Scientist: The target is a bacterial DUF1330 domain-containing protein: MSAYIIADTHITNPQIYDEYKRQVAPLIAKFGGRFLVRGGHHELLEGSLPVQRLVVIEFPSMQVLKDWYHSPEYAPLLAMRQPAATDHLIAVEGC

The starting binder is an antibody Fv: VH: EVKLQESGPGLVAPSQSLSITCTVSGFSDTYSSDNWVRQPPGKGLEWLGMIFESGTTFYNSALKSRLSISKDNSKSQVFLKMNSLQTDDTARYYCARMEYDGEVSYFAYWGQGTSVTVSS VL: DIELTQSPASLAVSLGQRATISCRASKSLSFFGITLLFWYQQKPGQPPKLLIYLASKRASGVPDRFWGSGSGTDFTLNIHPVEEEDAATYYCQHNLYTPYTFGAGTKLEIK

The predicted pose of the binder on its target:
Amino acid sequence: MSAYIIADTHITNPQIYDEYKRQVAPLIAKFGGRFLVRGGHHELLEGSLPVQRLVVIEFPSMQVLKDWYHSPEYAPLLAMRQPAATDHLIAVEGC
Amino acid sequence: EVKLQESGPGLVAPSQSLSITCTVSGFSDTYSSDNWVRQPPGKGLEWLGMIFESGTTFYNSALKSRLSISKDNSKSQVFLKMNSLQTDDTARYYCARMEYDGEVSYFAYWGQGTSVTVSS
Amino acid sequence: DIELTQSPASLAVSLGQRATISCRASKSLSFFGITLLFWYQQKPGQPPKLLIYLASKRASGVPDRFWGSGSGTDFTLNIHPVEEEDAATYYCQHNLYTPYTFGAGTKLEIK
């Protein structure tokens, strides 16, 4: 059962965030993850949802997603991302 | 607290396979991964590979073709299998638990290791 | 793979004096305020034990006479004053990416 990172990212330091994007992609792939949405165009169809940059990443399972997020190799990338953006992330199980 | 204990065959003939079991007891509520590290007599430490909670594995690239790491969560056991042993695989084999402290991961717990001698 | 080069391979130090152990990495281990370099102590017949994490932070229960420093590619472990119980082999180690390599070790002996 696949699992998903769904994130809304408000970039505050584009130069550092661009470096994060470059470095995190191989690590996500190493854990079998793949980007389904990576800052693609979005349109509000109804209601209020103040997103800026939407990211969706698919992983083989919730446990694999957690292995990546808590991995030793992700820790420095998290330290790079946090001062460069305001992020809201959730992990959600698929069907 | 967490305790790790390795058990293995002691003596193995060249070209045969090694199987070592790490039994984990105790509890920690931190995220962890289990690792295998070996130490030839009088020499330094060599990281062999790791297994995450999901069963995802990564290996030392120099040894990857000969290594397999697996786990049985119902028995709290982690397994190392190594094929095609040669005399230079003689070493003390450790299991080590890497724990995340909220900032970084490091080898927080080590077993006492089990000695493996490869000779005819 | 990241190589960690330790020097010296061994040293003998009188009680009360300073021991200085170097570790050089083939690639920078410092990254946005985090330095992924660790020091382990291994006494004969025992498994390794964490001494220093993140290059300079002491693990729980480690006395102040142990301290680490360095960034980028050059690191040191200092022991001052050296005590009898410090006779051991010391290893540097990194967690930047797999394989999580160790230095070859530095054996400390008490004169």

Where do they meet?

Colleague: On a mostly helical surface around the target's Ser71, Pro72 and Glu73 loop. The heavy chain (HC) covers target Lys30, Phe31, Asp67 and Pro72, while the light chain (LC) reaches Pro76, Ala79 and Met80. Numbering is sequential along each chain. Every structure and outcome here is computed, with no experimental confirmation.

Scientist: Briefly: HC F58Y and binding?

Colleague: Greatly impairs it, by prediction. HC Phe58 rests against target Lys30 and Phe31. Tyrosine adds only a hydroxyl, which may be awkward to accommodate there, but the variant has no reliable placement to inspect.

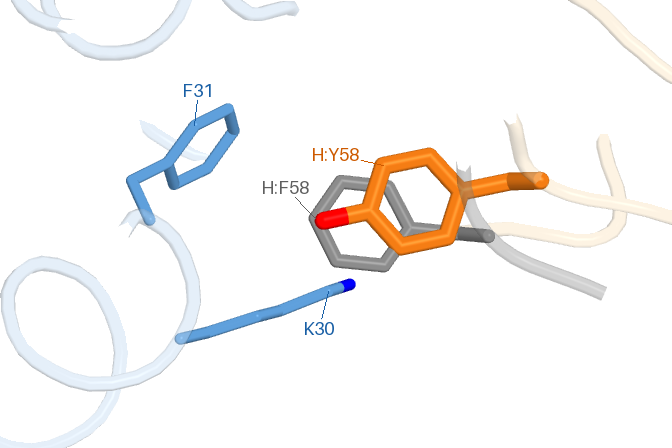
HC F58Y beside target Lys30 and Phe31, with the old side chain gray, the new one orange and target residues blue. These views use one predicted model apiece and draw its polar contacts as dashes; the text goes by what most predictions agree on, which may be fewer bonds.

Scientist: Say whether LC I34P raises binding.

Colleague: It doesn't; predicted binding is about flat. Proline keeps isoleucine's nonpolar contact with target Ala79. HC Tyr31 loses target Asp67 and LC Phe31 loses target Pro76, at little apparent cost. The starting design stays.

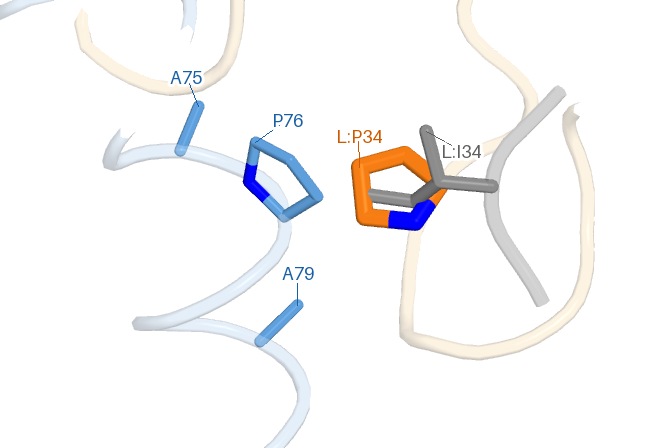
LC I34P with target Ala75, Pro76 and Ala79.

Scientist: What does HC F52N do to binding?

Colleague: It sharply weakens predicted binding. The HC Phe52 ring lies against target Phe31, Asp67, Ser71 and Pro72. Small, polar asparagine probably cannot fill that space, and no dependable pose emerges.

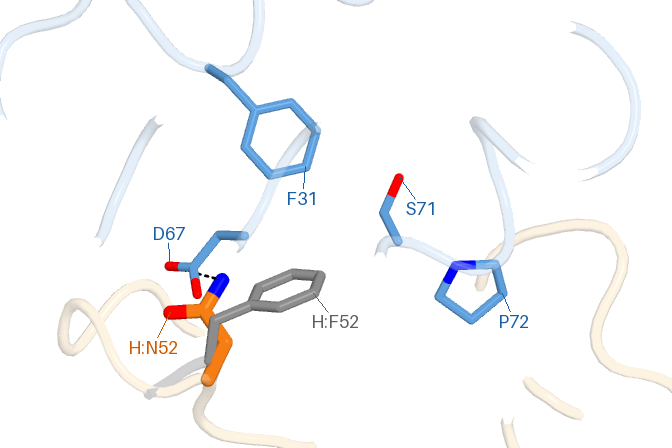
HC F52N with target Phe31, Asp67, Ser71 and Pro72.

Scientist: And HC F52E?

Colleague: Severely impairs modelled binding, again leaving the pose uncertain. Glutamate might repel target Asp67, but since neutral asparagine also fares badly, losing the ring is the simpler explanation.

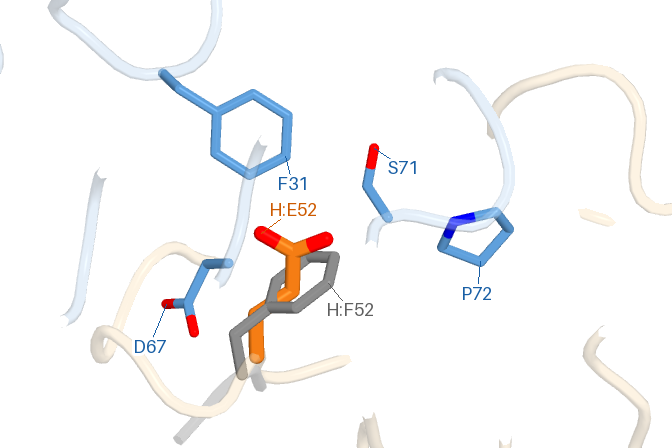
HC F52E laid onto the earlier design's pose, with target Phe31, Asp67, Ser71 and Pro72.

Scientist: Say whether HC Y31R together with LC F32Y raises binding.

Colleague: It does, by a large predicted margin. HC Tyr31 touched target His70 and hydrogen-bonded to Asp67, whereas arginine finds no consistent partner. LC Tyr32 keeps target Ile16 and Met80 and adds Ala79.

Elsewhere, HC Met50 gains target Pro72, HC Phe58 gains target Glu73, and the HC Thr57 backbone bonds to target Lys30, while contacts with target Gln23, Gln63 and Leu77 drop away. The interface seems to resettle, and neither replacement can be credited alone. Both carry forward as the best design so far.

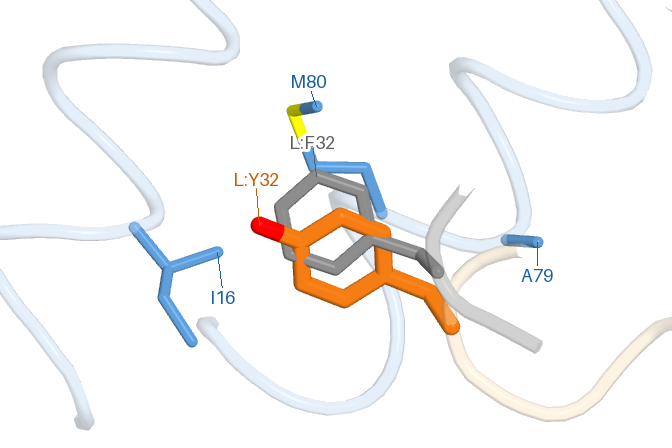
LC F32Y with target Ile16, Ala79 and Met80.

Scientist: What does HC F58L do to that design?

Colleague: It weakens predicted binding. HC Phe58 now spans target Leu27, Lys30, Phe31 and Glu73; leucine only grazes Lys30 and Glu73, and the neighboring HC Thr57 bond disappears. A broad, flat ring seems to matter beyond hydrophobicity alone.

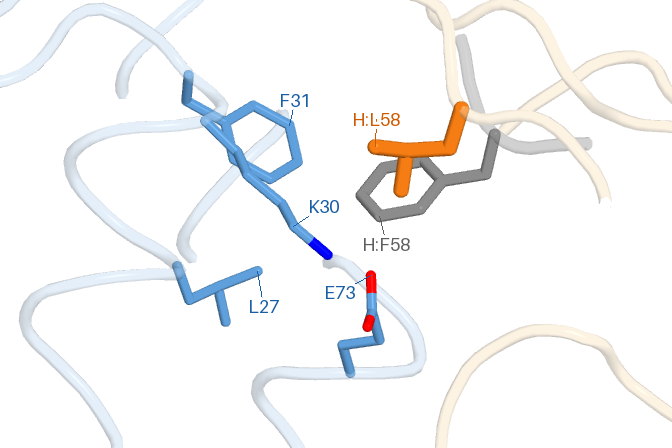
HC F58L with target Leu27, Lys30, Phe31 and Glu73.

Scientist: Briefly: LC Y100N and binding?

Colleague: Greatly impairs it in the prediction. LC Tyr100 leans on target Pro72 and hydrogen-bonds to Glu73. Asparagine is probably too short to do both, and the binder cannot be placed with confidence.

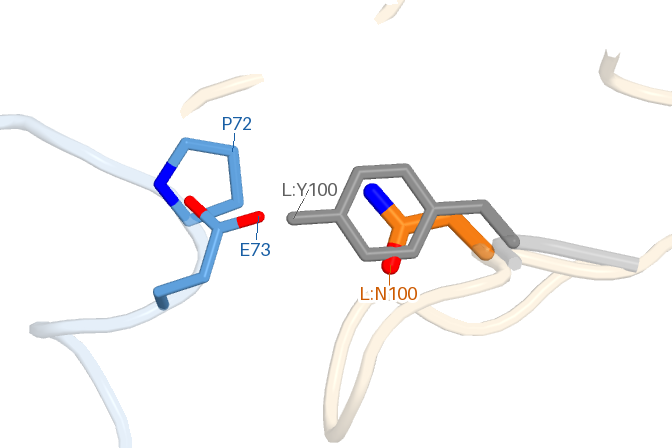
LC Y100N with target Pro72 and Glu73.

Scientist: Say whether LC L36F raises binding.

Colleague: It does, as modelled. Leucine touched target Pro76; phenylalanine covers Ala75 as well, and HC Met50 gains target Glu73. The wider ring plausibly suits these small nonpolar helix residues. It joins the best design so far.

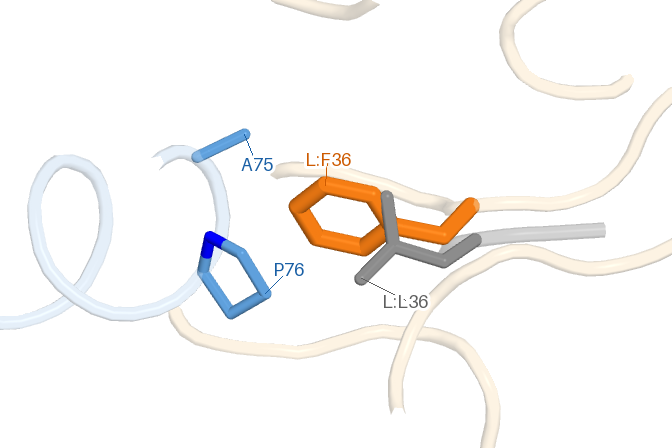
LC L36F with target Ala75 and Pro76.

Scientist: What does LC Y32Q do to binding?

Colleague: It weakens computed binding drastically. LC Tyr32 lies across target Ile16, Ala79, Met80 and Pro83. Flexible, polar glutamine is probably a poor match for that hydrophobic patch, and it yields no trustworthy pose.

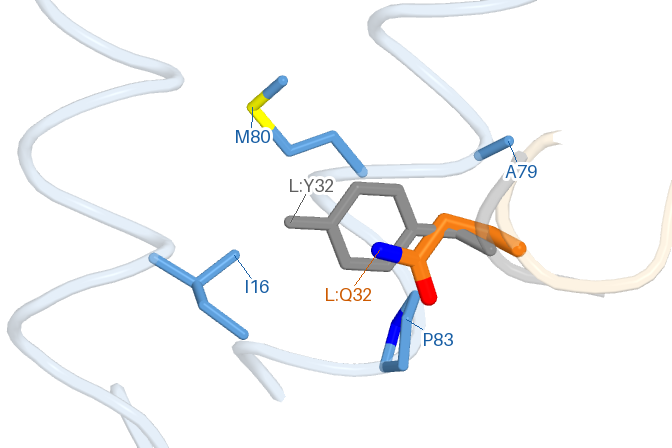
LC Y32Q with target Ile16, Ala79, Met80 and Pro83.

Scientist: HC E103I and binding?

Colleague: Improves it, by prediction. Both side chains merely brush target Ala75, so the contacts don't explain the gain. Removing a charge at the interface edge might help. Isoleucine is kept in the best design so far.

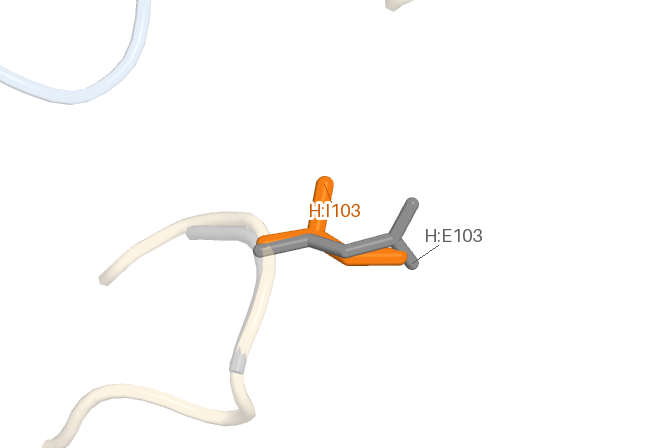
HC E103I, with no target residue close enough to be drawn.

Scientist: Say whether HC F58Y raises binding in this background.

Colleague: It doesn't; it lowers predicted binding. Tyrosine keeps target Lys30 and Glu73 but loses Leu27 and Phe31, suggesting that the hydroxyl suits those nonpolar neighbors poorly. New HC contacts with target Tyr69 and His70 don't make up the difference.

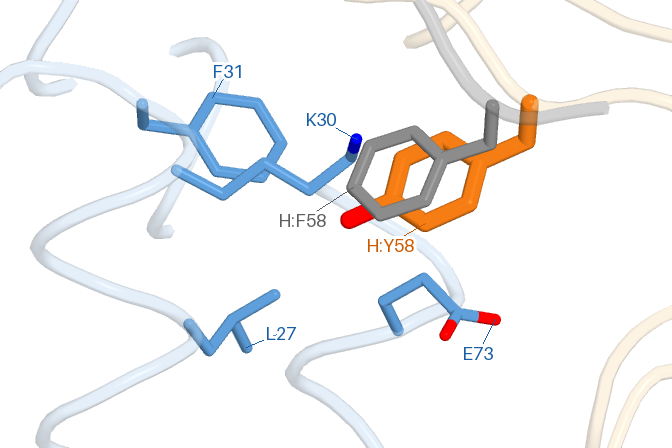
HC F58Y with target Leu27, Lys30, Phe31 and Glu73.

Scientist: What do HC M50N and HC T56F do together?

Colleague: They greatly weaken modelled binding. Asparagine gives up methionine's contacts with target Pro72 and Glu73, and HC Met98 also leaves Pro72. HC Phe56 keeps target Phe31 but trades Lys30 for Val64. Uncovering the proline may be costly, though the two effects can't be separated.

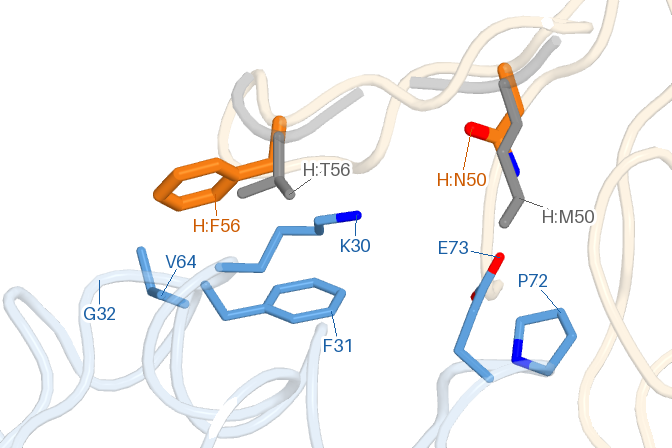
HC T56F and HC M50N with target Lys30, Phe31, Val64, Pro72 and Glu73.

Scientist: Briefly: LC Y32F and binding?

Colleague: No notable predicted effect, so tyrosine stays. Either ring covers target Ile16, Ala79 and Met80, and HC Tyr100 gains a hydrogen bond to target His70. The hydroxyl looks dispensable, hinting that HC Y31R mattered in the earlier pair, although the background has since changed.

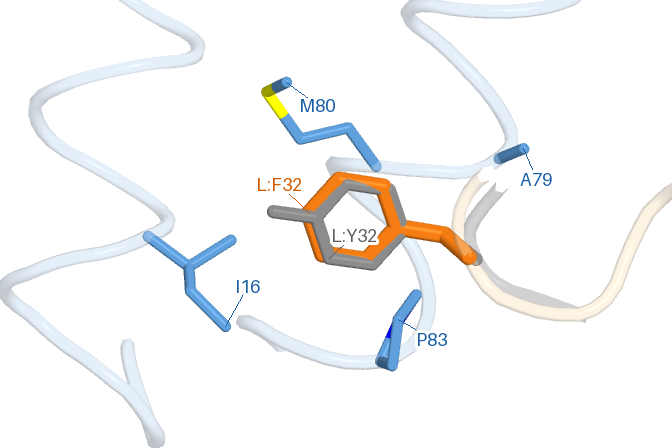
LC Y32F with target Ile16, Ala79, Met80 and Pro83.

Scientist: Say whether LC Y100D raises binding.

Colleague: It doesn't; expected binding falls. Aspartate loses tyrosine's hold on target Pro72 and Glu73, although LC Thr98 now bonds to target Glu73 and HC Tyr100 to target His70. As with asparagine, the missing ring and reach are the likely cause.

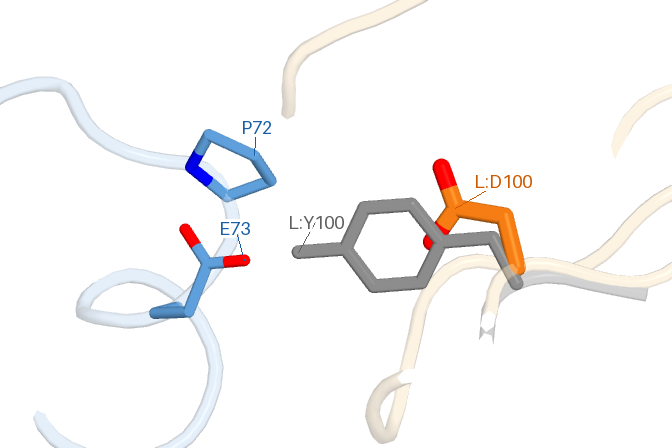
LC Y100D with target Pro72 and Glu73.

Scientist: What does HC F58L do to the best design so far?

Colleague: It weakens predicted binding here too. Of the ring's target partners, leucine retains only Glu73. Hydrogen bonds from the HC Glu53 backbone to target Asp67 and from LC Tyr100 to target Glu73 also vanish, so the ring may steady the wider interface.

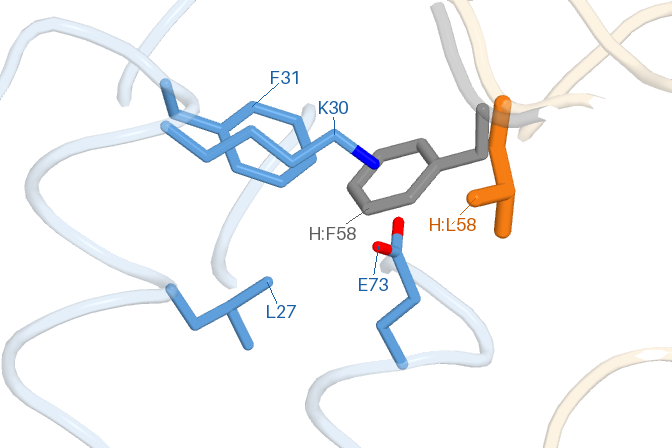
HC F58L with target Leu27, Lys30, Phe31 and Glu73.

Scientist: LC F31Y and binding?

Colleague: Greatly impairs it, as computed. LC Phe31 sits on target Pro76 and Met80. With tyrosine the binder adopts a different pose, where that residue meets target Ile11 and Pro14 and hydrogen-bonds to Asp18. The original nonpolar patch may disfavor the hydroxyl.

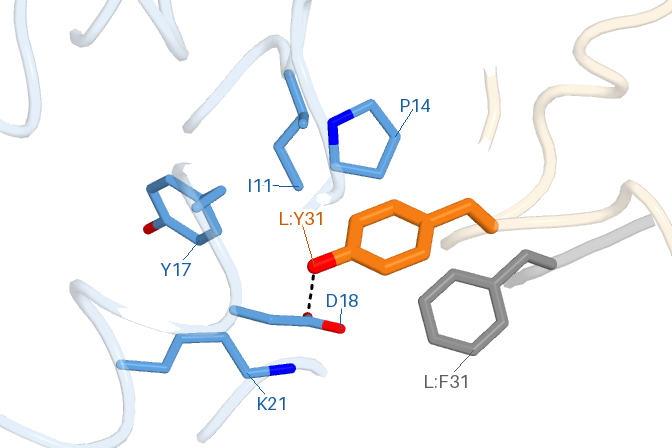
LC F31Y, the old binder laid onto the new pose, with target Ile11, Pro14, Tyr17, Asp18 and Lys21.

Scientist: Say whether LC F36S raises binding.

Colleague: It doesn't; predicted binding drops steeply. Serine loses the ring's contacts with target Ala75 and Pro76, and HC Met50 and Met98 come off target Pro72. With leucine ranking between serine and phenylalanine, nonpolar bulk appears to count here.

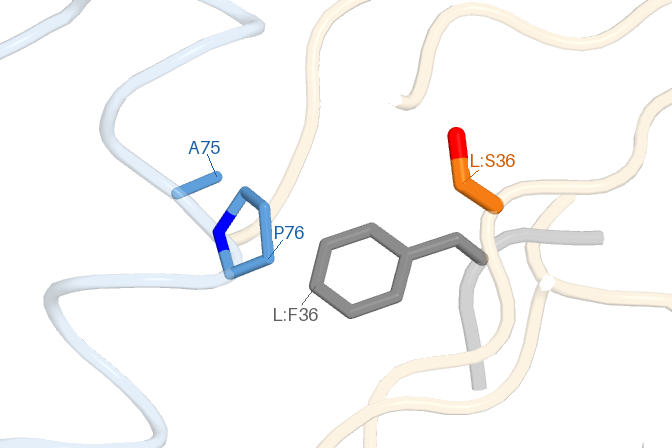
LC F36S with target Ala75 and Pro76.

Scientist: What does LC Y97F do to binding?

Colleague: Nothing notable; modelled binding holds steady. Tyrosine skims target Glu73, whereas phenylalanine settles against target Pro76 and Leu77. The added contacts bring no clear gain, so tyrosine stays.

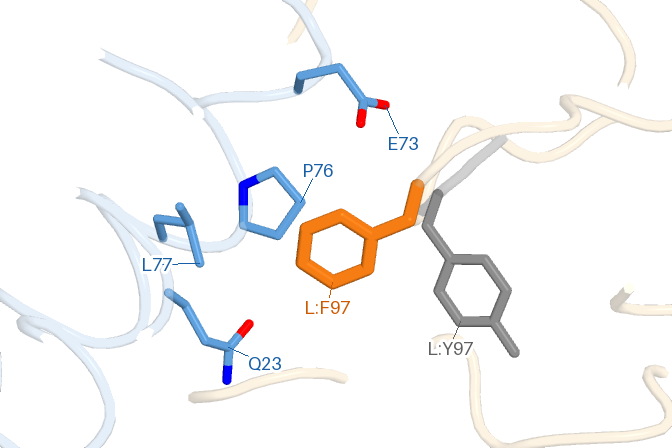
LC Y97F with target Gln23, Glu73, Pro76 and Leu77.

Scientist: Which design is best overall?

Colleague: The one carrying HC Y31R, HC E103I, LC F32Y and LC L36F: VH: EVKLQESGPGLVAPSQSLSITCTVSGFSDTRSSDNWVRQPPGKGLEWLGMIFESGTTFYNSALKSRLSISKDNSKSQVFLKMNSLQTDDTARYYCARMEYDGIVSYFAYWGQGTSVTVSS VL: DIELTQSPASLAVSLGQRATISCRASKSLSFYGITFLFWYQQKPGQPPKLLIYLASKRASGVPDRFWGSGSGTDFTLNIHPVEEEDAATYYCQHNLYTPYTFGAGTKLEIK

It is predicted to bind far better than the start, with a confidently modelled interface in which HC Arg31 hydrogen-bonds to target Gln63.

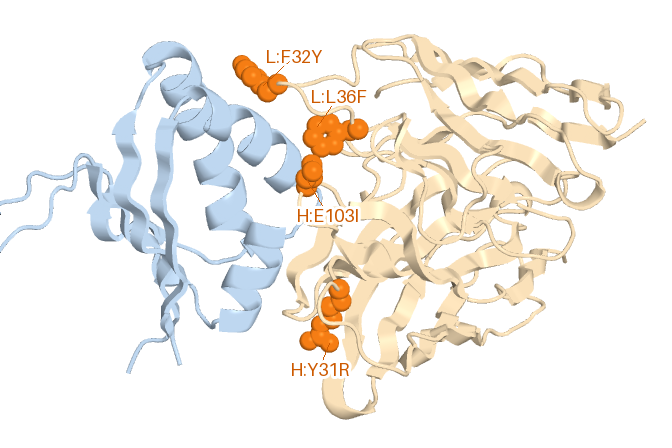
The whole final complex, target pale blue and binder pale orange, with side chains that differ from the start as orange spheres.

Scientist: So what does this target want from a binder?

Colleague: The predictions favor aromatic rings over its nonpolar patches. That means phenylalanine at HC 52 and HC 58 around target Phe31, phenylalanine at LC 31 and LC 36 around target Pro76, and either phenylalanine or tyrosine at LC 32 against target Ile16 and Met80. LC Tyr100 suits target Pro72 and Glu73, with HC Met50 and Met98 also covering the proline, while HC Glu53 and Ser54 supply hydrogen bonds to target Asp67. At the edge, isoleucine is preferred to glutamate at HC 103, and LC 34 and LC 97 tolerate the replacements tried.

They disfavor swapping the central rings for smaller or polar side chains, and adding even a hydroxyl at HC 58 or LC 31.